# Design review: a nanobody against an HPF/RaiA family protein

The target was a ribosome-associated protein of the HPF/RaiA family. The site covered the face of several beta strands, neighbouring loops and part of a helix.

Target sequence: MQVLFKSRDREAVRLRSFARQRIRFVFRRMDWLISKATVSMSDINGPRGGLDKRCQVQVQTPDATPVVVTSIARDWRGALDLALARAARSIIRRQQARVATRRISQREPTWTTQPDAV

Starting nanobody (VHH): EVQLVESGGGLVQPGGSLTLSCAASGFDFSLYFMAWYRQAPGKKRELVAGIDQVDGTTYADSVKGRFTISRDNAKNSVYLQMNSLRAEDTAVYYCAAENYSRRRGRFEYYWGQGTLVTVSS

A model of the two together, with the target as the first chain:
């Protein structure tokens, strides 16, 4: 699993090593599913002391649309942990849905794939 | 072309309720963080509520317990249910869609035109 961290915020950049460790920990049991995880952090223009720390987690899996989660909190660690937890849950839900869909789609209608011999 | 169209604003008495709606088009709605911001006269635009791509929610402290954000990906719409309204909730409310642009290396916002909510006795 490739891990990328992106931020233009000086305070957030100091958390790069912590963020990379948290990403690898949270996704440790699904690393085989994930090709790349990208974390982006930015401070939004909000009231001082308010909800102004933003974290987006984008997780790429083979053969599927990326999971993208954005969370906002009062501090960088809170925004990161919330986004990671929600992203992990979304991946699990998607994987469970794909397993169910494969069980349904294993019955192929023969009439749609047969060429017309006449 | 991206469009965000807010509706449902109006005049309401203190303690009343109002539902704001935002219809989105021109982008893959399910991939975007959606939010409601507000701006009162003479104040900066502030986050009211946000909803992420997996229905996780965030609320400003001033509205927590009174406002509820929701989204319907099938209708490309986001909603704000506002209950127990107060005079300080008077503002123009803006629908926003947000995503990180890898090409530009920053977060980018799409904004609606806003809908006015007036809470007055």
């Amino acid at each position: 699993m490739q891990v990328l961290f992106k931020s233009r915020d000086r305070e957030a950049v100091r958390l790069r090593s912590f963020a990379r460790q948290r990403i690898r920990f949270v996704f440790r049991r699904m690393d085989w599913l994930i090709s790349k995880a990208t974390v982006s952090m930015s401070d939004i223009n909000g009231p001082r002391g308010g909800l102004d720390k933003r974290c987006q987690v984008q997780v790429q899996t083979p053969d599927a649309t990326p999971v993208v989660v954005t969370s906002i909190a009062r501090d960088w660690r809170g925004a990161l942990d919330l986004a990671l937890a929600r992203a992990a849950r979304s991946i699990i839900r998607r994987q469970q849905a794909r397993v169910a869909t494969r069980r349904i789609s294993q019955r192929e209608p023969t009439w749609t794939t047969q060429p017309d011999a006449v | 072309e991206v469009q965000l169209v807010e509706s449902g604003g109006g005049l309401v008495q203190p303690g009343g309720s109002l539902t704001l709606s935002c219809a989105a088009s021109g982008f893959d709605f399910s991939l975007y963080f959606m939010a409601w911001y507000r701006q009162a006269p003479g104040k900066k635009r502030e986050l009211v509520a946000g909803i992420d791509q997996v229905d996780g929610t965030t609320y400003a402290d001033s509205v927590k317990g009174r406002f509820t954000i929701s989204r319907d990906n099938a209708k490309n719409s986001v909603y704000l249910q506002m209950n127990s309204l107060r005079a300080e909730d008077t503002a123009v409310y803006y629908c926003a869609a947000e995503n990180y642009s890898r090409r530009r290396g920053r977060f980018e916002y799409y904004w609606g035109q806003g809908t006015l909510v007036t809470v007055s006795s």

All structures and binding effects described here were computed, not measured. Residues are numbered sequentially along each chain, not by an antibody scheme.

The target's strands presented S40, R54, Q56 and the stretch from V68 to I72, while its helix contributed R86. Each round was compared with the reference, the best design up to that point, beginning with the starting nanobody.

## 1. F107L

F107L, in CDR3, was predicted to impair binding severely. The phenylalanine had rested against target S40, M41, S42, R54 and Q56, whereas the leucine variant could not be placed reliably. A smaller, branched side chain probably covered this broad patch too poorly.

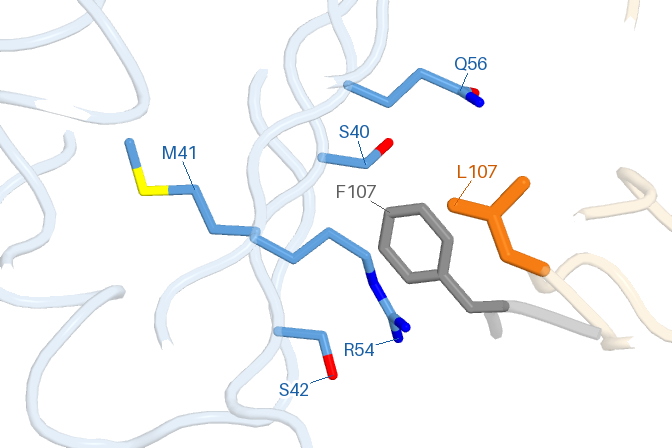
F107L overlaid on the reference pose, with the old side chain in gray, the new one in orange and target S40, M41, S42, R54 and Q56 in blue. Here and below, any dashes link polar atoms that lie close in one sampled model; the text goes by what most predictions agree on, which may be fewer bonds.

## 2. F107W

With F107W, the nanobody was predicted to bind far better, and this variant became the reference. Tryptophan kept all of the phenylalanine's partners and also reached target T70, suggesting that the larger ring covered the strands more fully. Binder Q53 gained a hydrogen bond to T70 as well, although bonds to target Q58 and R8 were lost elsewhere.

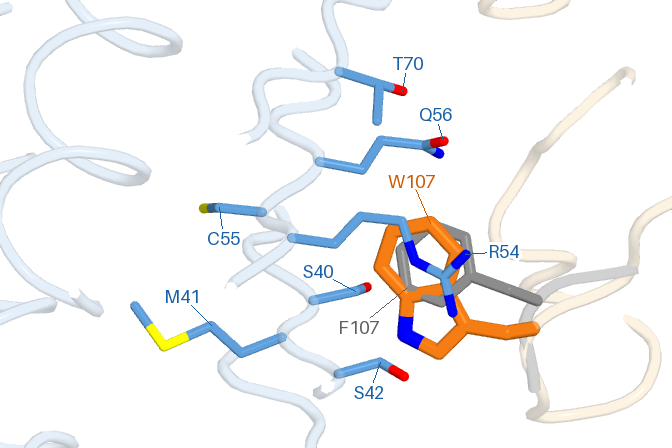
F107W with target S40, M41, S42, R54, Q56 and T70.

## 3. V54I and Y100N

Together, V54I in CDR2 and Y100N in CDR3 were predicted to diminish binding greatly. Isoleucine retained the contact with target V69 and added R86. Asparagine touched and hydrogen-bonded to target S40, but gave up the tyrosine's contacts with K6 and Q56, including a backbone hydrogen bond. Losing the ring was a plausible cause, though the two changes were not separated.

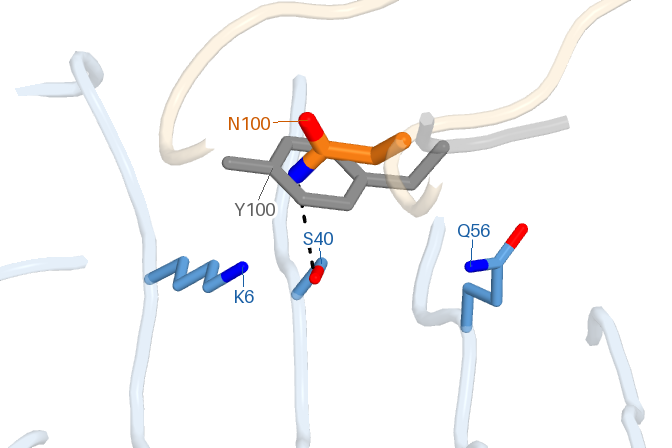
Y100N with target K6, S40 and Q56.

## 4. E98D

The CDR3 change E98D left predicted binding about the same and was not adopted. Both acids lay against target R54 and formed a salt bridge with it, so the shorter chain apparently sufficed. A few other contacts disappeared at no evident cost, including the bridge from binder D61 to target R74.

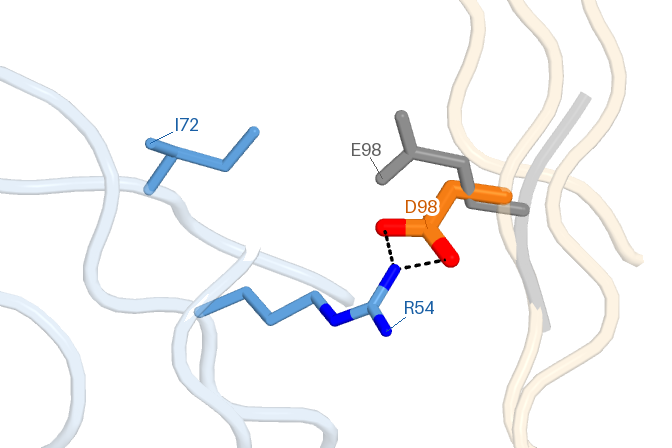
E98D with target R54 and I72.

## 5. E98M and Y109D

A variant carrying E98M and Y109D, both in CDR3, was predicted to bind far worse. In the reference, both positions touched target R54, with E98 supplying a salt bridge. The variant had no dependable bound arrangement. Removal of that bridge may have been responsible, but this round alone could not assign the loss to either change.

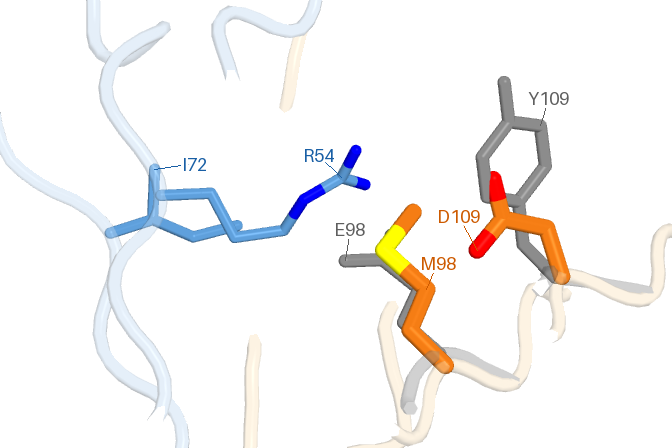
E98M and Y109D overlaid on the reference pose, with target R54 and I72.

## 6. Y100W

Y100W was predicted to impair binding sharply. Tyrosine had lain against target K6, S40 and Q56, with a backbone hydrogen bond to Q56, but the tryptophan variant gave no trustworthy complex. The bulkier ring may not have fitted the space available to this part of CDR3.

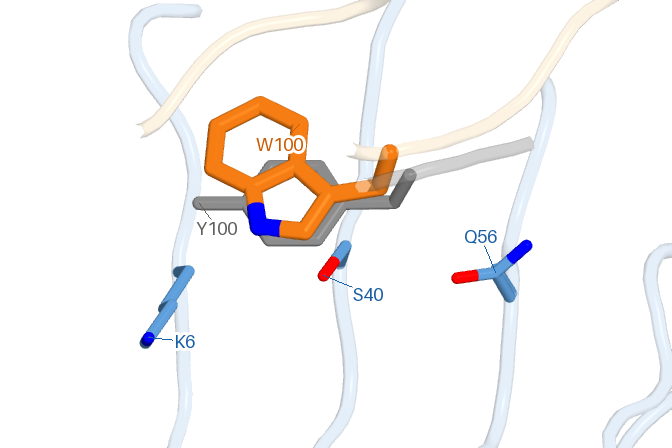
Y100W with target K6, S40 and Q56.

## 7. D52Q and T58I

The CDR2 changes D52Q and T58I were predicted to make binding much worse. Glutamine formed hydrogen bonds with target S71 and the T70 backbone, but lacked the aspartate's salt bridge to R86 and its contact with V69. Isoleucine settled against target I72, which threonine had only grazed. These gains, even with a new bridge from binder D55 to target R93, apparently did not offset the losses. Neither change was tested alone.

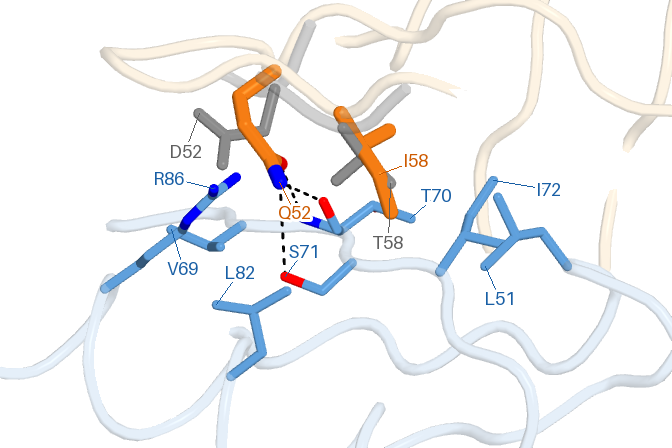
D52Q and T58I with target V69, T70, S71, I72 and R86.

## 8. L31N and R102I

L31N in CDR1 and R102I in CDR3 were together predicted to improve binding, and both entered the reference. Position 31 only brushed target V68 before and after. Isoleucine preserved the arginine's contacts with target T38 and Q58 while removing a positive charge near K36. Relief of that repulsion was the likeliest explanation, although a contribution from L31N could not be excluded.

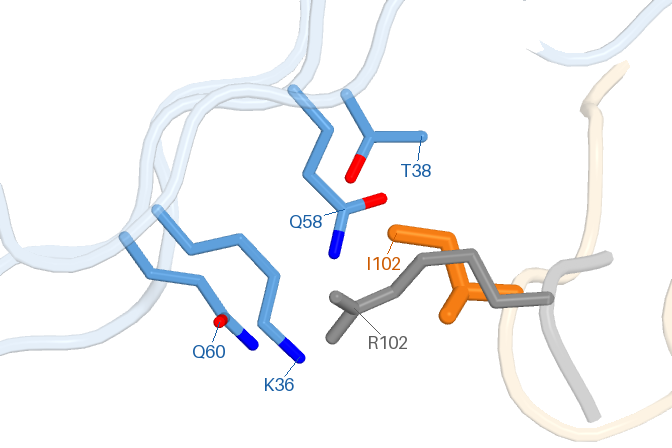
R102I with target K36, T38, Q58 and Q60.

## 9. Y100W

Tried on the updated reference, Y100W was again predicted to bind far worse. Tyrosine had contacted target K6 and S40 and made its backbone hydrogen bond to Q56, while tryptophan once more left the binder's placement uncertain. The repeat suggested that the difficulty did not depend on having arginine nearby at binder position 102.

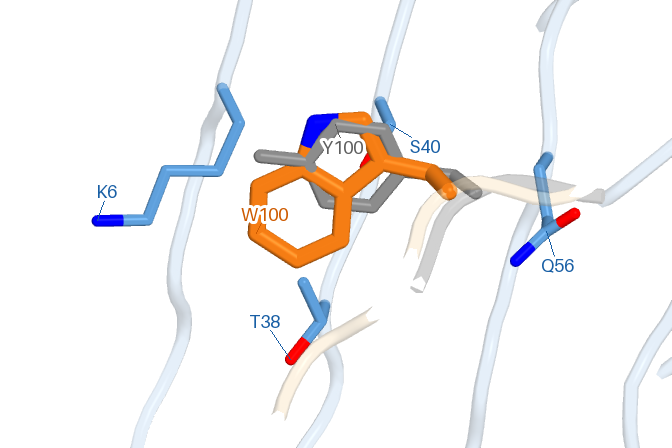
Y100W with target K6, T38, S40 and Q56.

## 10. D52E and G105D

Combining D52E in CDR2 with G105D in CDR3 was predicted to diminish binding substantially. Glutamate kept the salt bridge to target R86 but shifted from V69 to T70 and S71. Aspartate 105 paired with target K6, where glycine had no stable partner. Meanwhile, framework L47 lost contact with target L51 and I72. The longer acid may have displaced the binder, or replacing glycine may have strained CDR3. Added charge pairs did not ensure a better prediction.

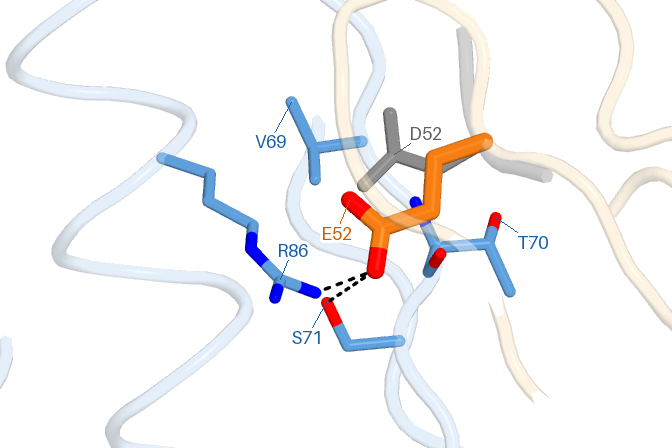
D52E with target V69, T70, S71 and R86.

## 11. E98M

On its own, E98M was predicted to impair binding heavily. Methionine is similar in length to glutamate but cannot form its salt bridge with target R54, and no reliable complex emerged. Given that aspartate had been tolerated, charge appeared to matter more than length here. This change could also have accounted for the result in round 5.

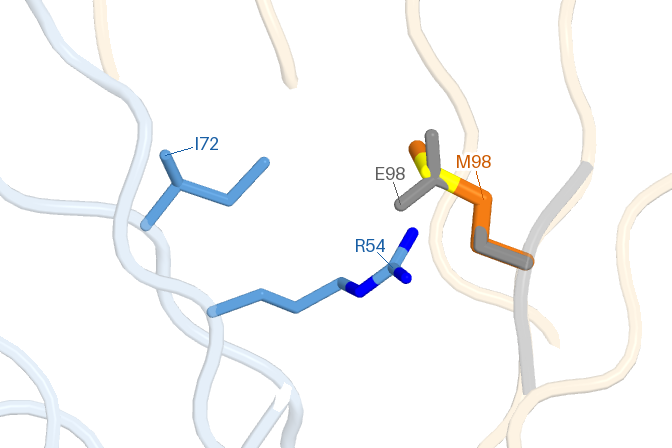
E98M overlaid on the reference pose, with target R54 and I72.

## 12. Y100V

The Y100V variant was predicted to bind worse. Valine touched target S40 and Q56 and preserved the backbone hydrogen bond to Q56, but no longer reached K6. It seemed to support the loop while covering less of the target than tyrosine had.

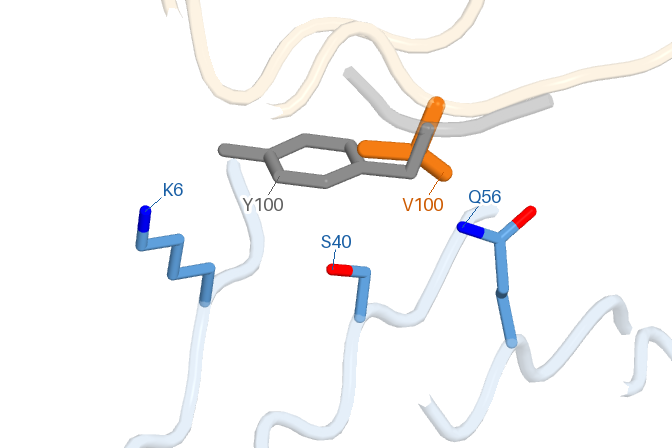
Y100V with target K6, S40 and Q56.

## 13. Y109D

Y109D alone was predicted to boost binding greatly and was carried into the reference. The tyrosine by then had no persistent target contact, whereas aspartate formed a salt bridge with target R54, joining binder E98. Binder W107 also gained a hydrogen bond to target S42, and framework K44 met target P47. A second acid appeared to suit the arginine, a benefit that E98M had probably masked in round 5.

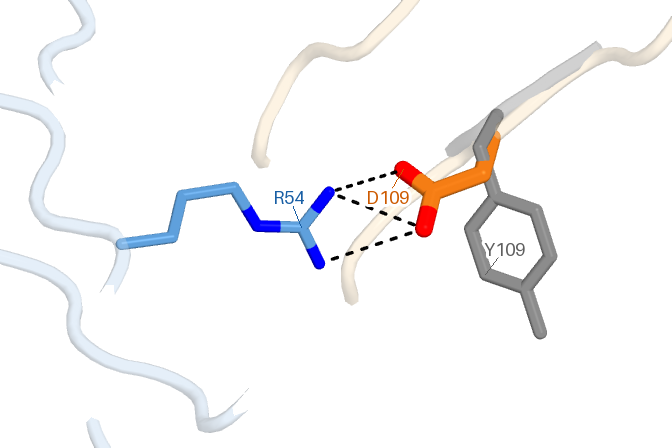
Y109D with target R54.

## 14. G105Y

G105Y was predicted to diminish binding. Glycine had skimmed target R8, and the much larger tyrosine made only glancing contact with K6 and R8. The contacts did not explain the decline, though CDR3 may have needed glycine's backbone freedom.

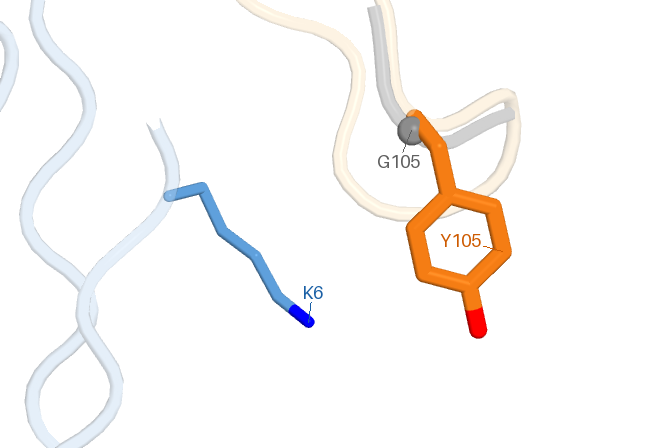
G105Y with target K6.

## 15. Q53T

With Q53T in CDR2, the nanobody was predicted to bind much worse. Glutamine had lain along target V68 and V69 and hydrogen-bonded to T70, including its backbone. Threonine made only a hydrogen bond to the V68 backbone, probably for lack of reach. CDR3 was affected too: binder N99 lost its bond to target Q56, and W107 lost contact with target T70.

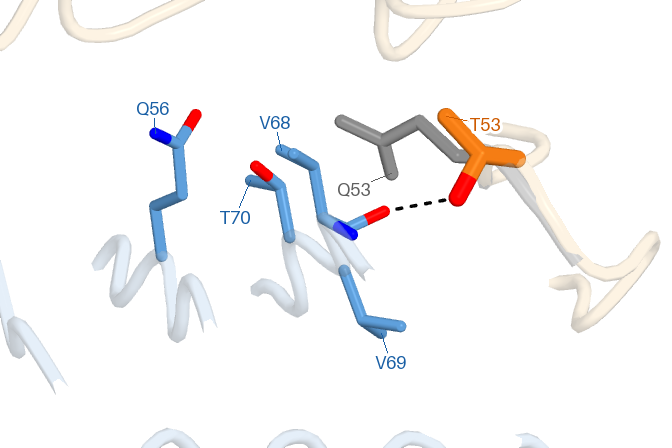
Q53T with target Q56, V68, V69 and T70.

## 16. Y59T and E98S

Y59T in CDR2 and E98S in CDR3 were jointly predicted to impair binding severely. The nanobody adopted a different pose, in which serine 98 touched target R29 and the glutamate's bridge to R54 was gone. Position 59 lost its faint contact with target L51. The result fitted a need for an acid at position 98, although Y59T may have contributed.

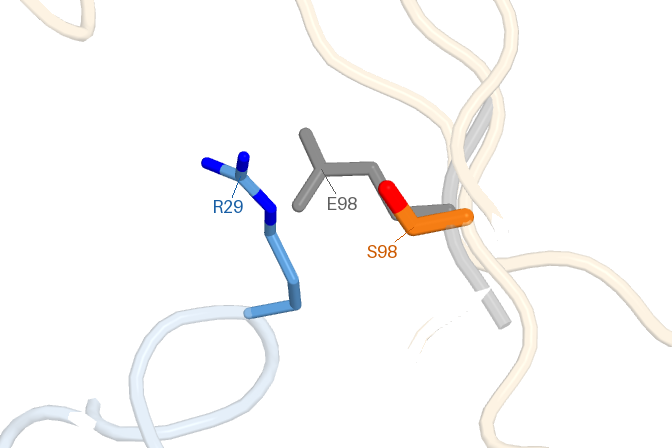
E98S with target R29, showing the reference binder overlaid on the variant's pose.

## 17. Y100A

Predicted binding was far worse with Y100A. Alanine removed the ring that had contacted target K6 and S40, and the variant could not be positioned with confidence. A methyl group presumably offered too little surface to support this part of the interface.

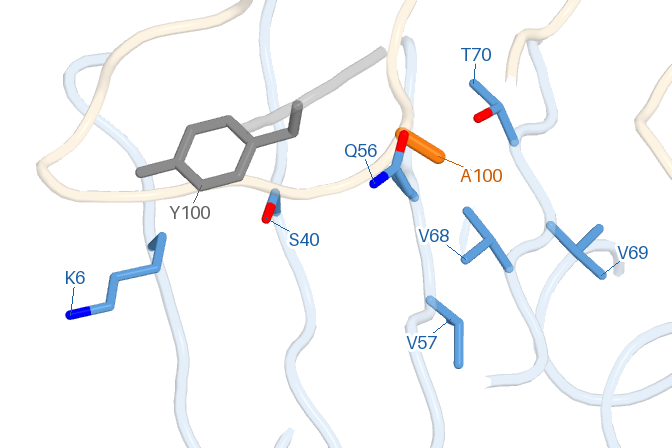
Y100A overlaid on the reference pose, with target residues including K6, S40 and Q56.

## 18. D109E

D109E made little difference to predicted binding, so aspartate stayed. Glutamate maintained the salt bridge to target R54, and binder Y100 picked up a side-chain contact with target Q56. As at position 98, either acid appeared to serve.

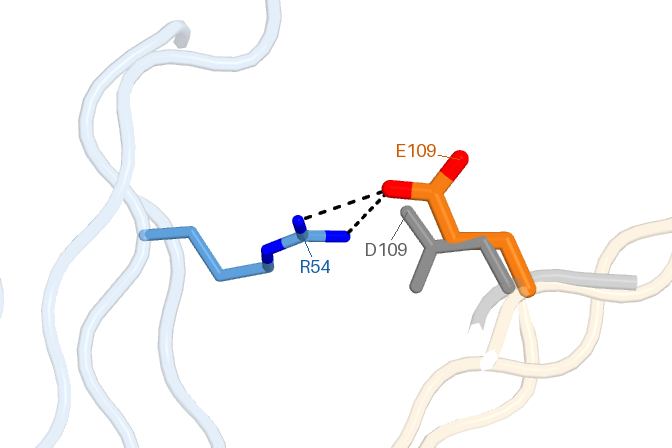
D109E with target R54.

## The final design

The best design overall was the reference established in round 13. It differed from the start by L31N, R102I, F107W and Y109D, was predicted to bind far better than the start, and had a confidently modelled interface.

Final sequence: EVQLVESGGGLVQPGGSLTLSCAASGFDFSNYFMAWYRQAPGKKRELVAGIDQVDGTTYADSVKGRFTISRDNAKNSVYLQMNSLRAEDTAVYYCAAENYSIRRGRWEDYWGQGTLVTVSS

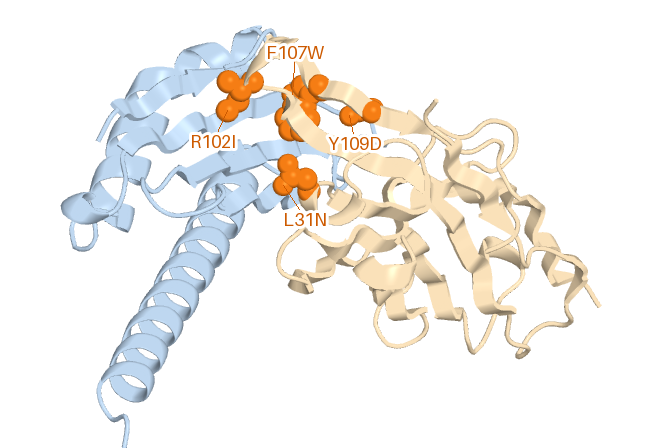
The final complex, with the target in pale blue, the binder in pale orange and the side chains that differ from the start as orange spheres.

## What this target wants from a binder

The predictions favored a CDR3 that laid aromatic rings across the target's strands and placed two acids beside target R54. Ring preference depended on position: tryptophan was best at binder position 107, while tyrosine at 100 outranked both larger and smaller replacements. Aspartate or glutamate served at 98 and 109. Uncharged isoleucine at 102 appeared to suit the surface near target K36, though it was only tested alongside L31N.

In CDR2, the predictions favored glutamine at 53, long enough to hydrogen-bond to target T70. They also supported keeping aspartate at 52 opposite target R86, with the caveat that both replacements came with a second change. Binder F33 and L47 provided hydrophobic contact around target I72 and were never varied.

On this computed evidence, the changes to avoid were removing the charge at binder position 98, replacing Y100, shrinking 53 or 107, and putting a bulky residue in place of G105. New polar contacts appeared most useful when the existing packing and salt bridges stayed intact.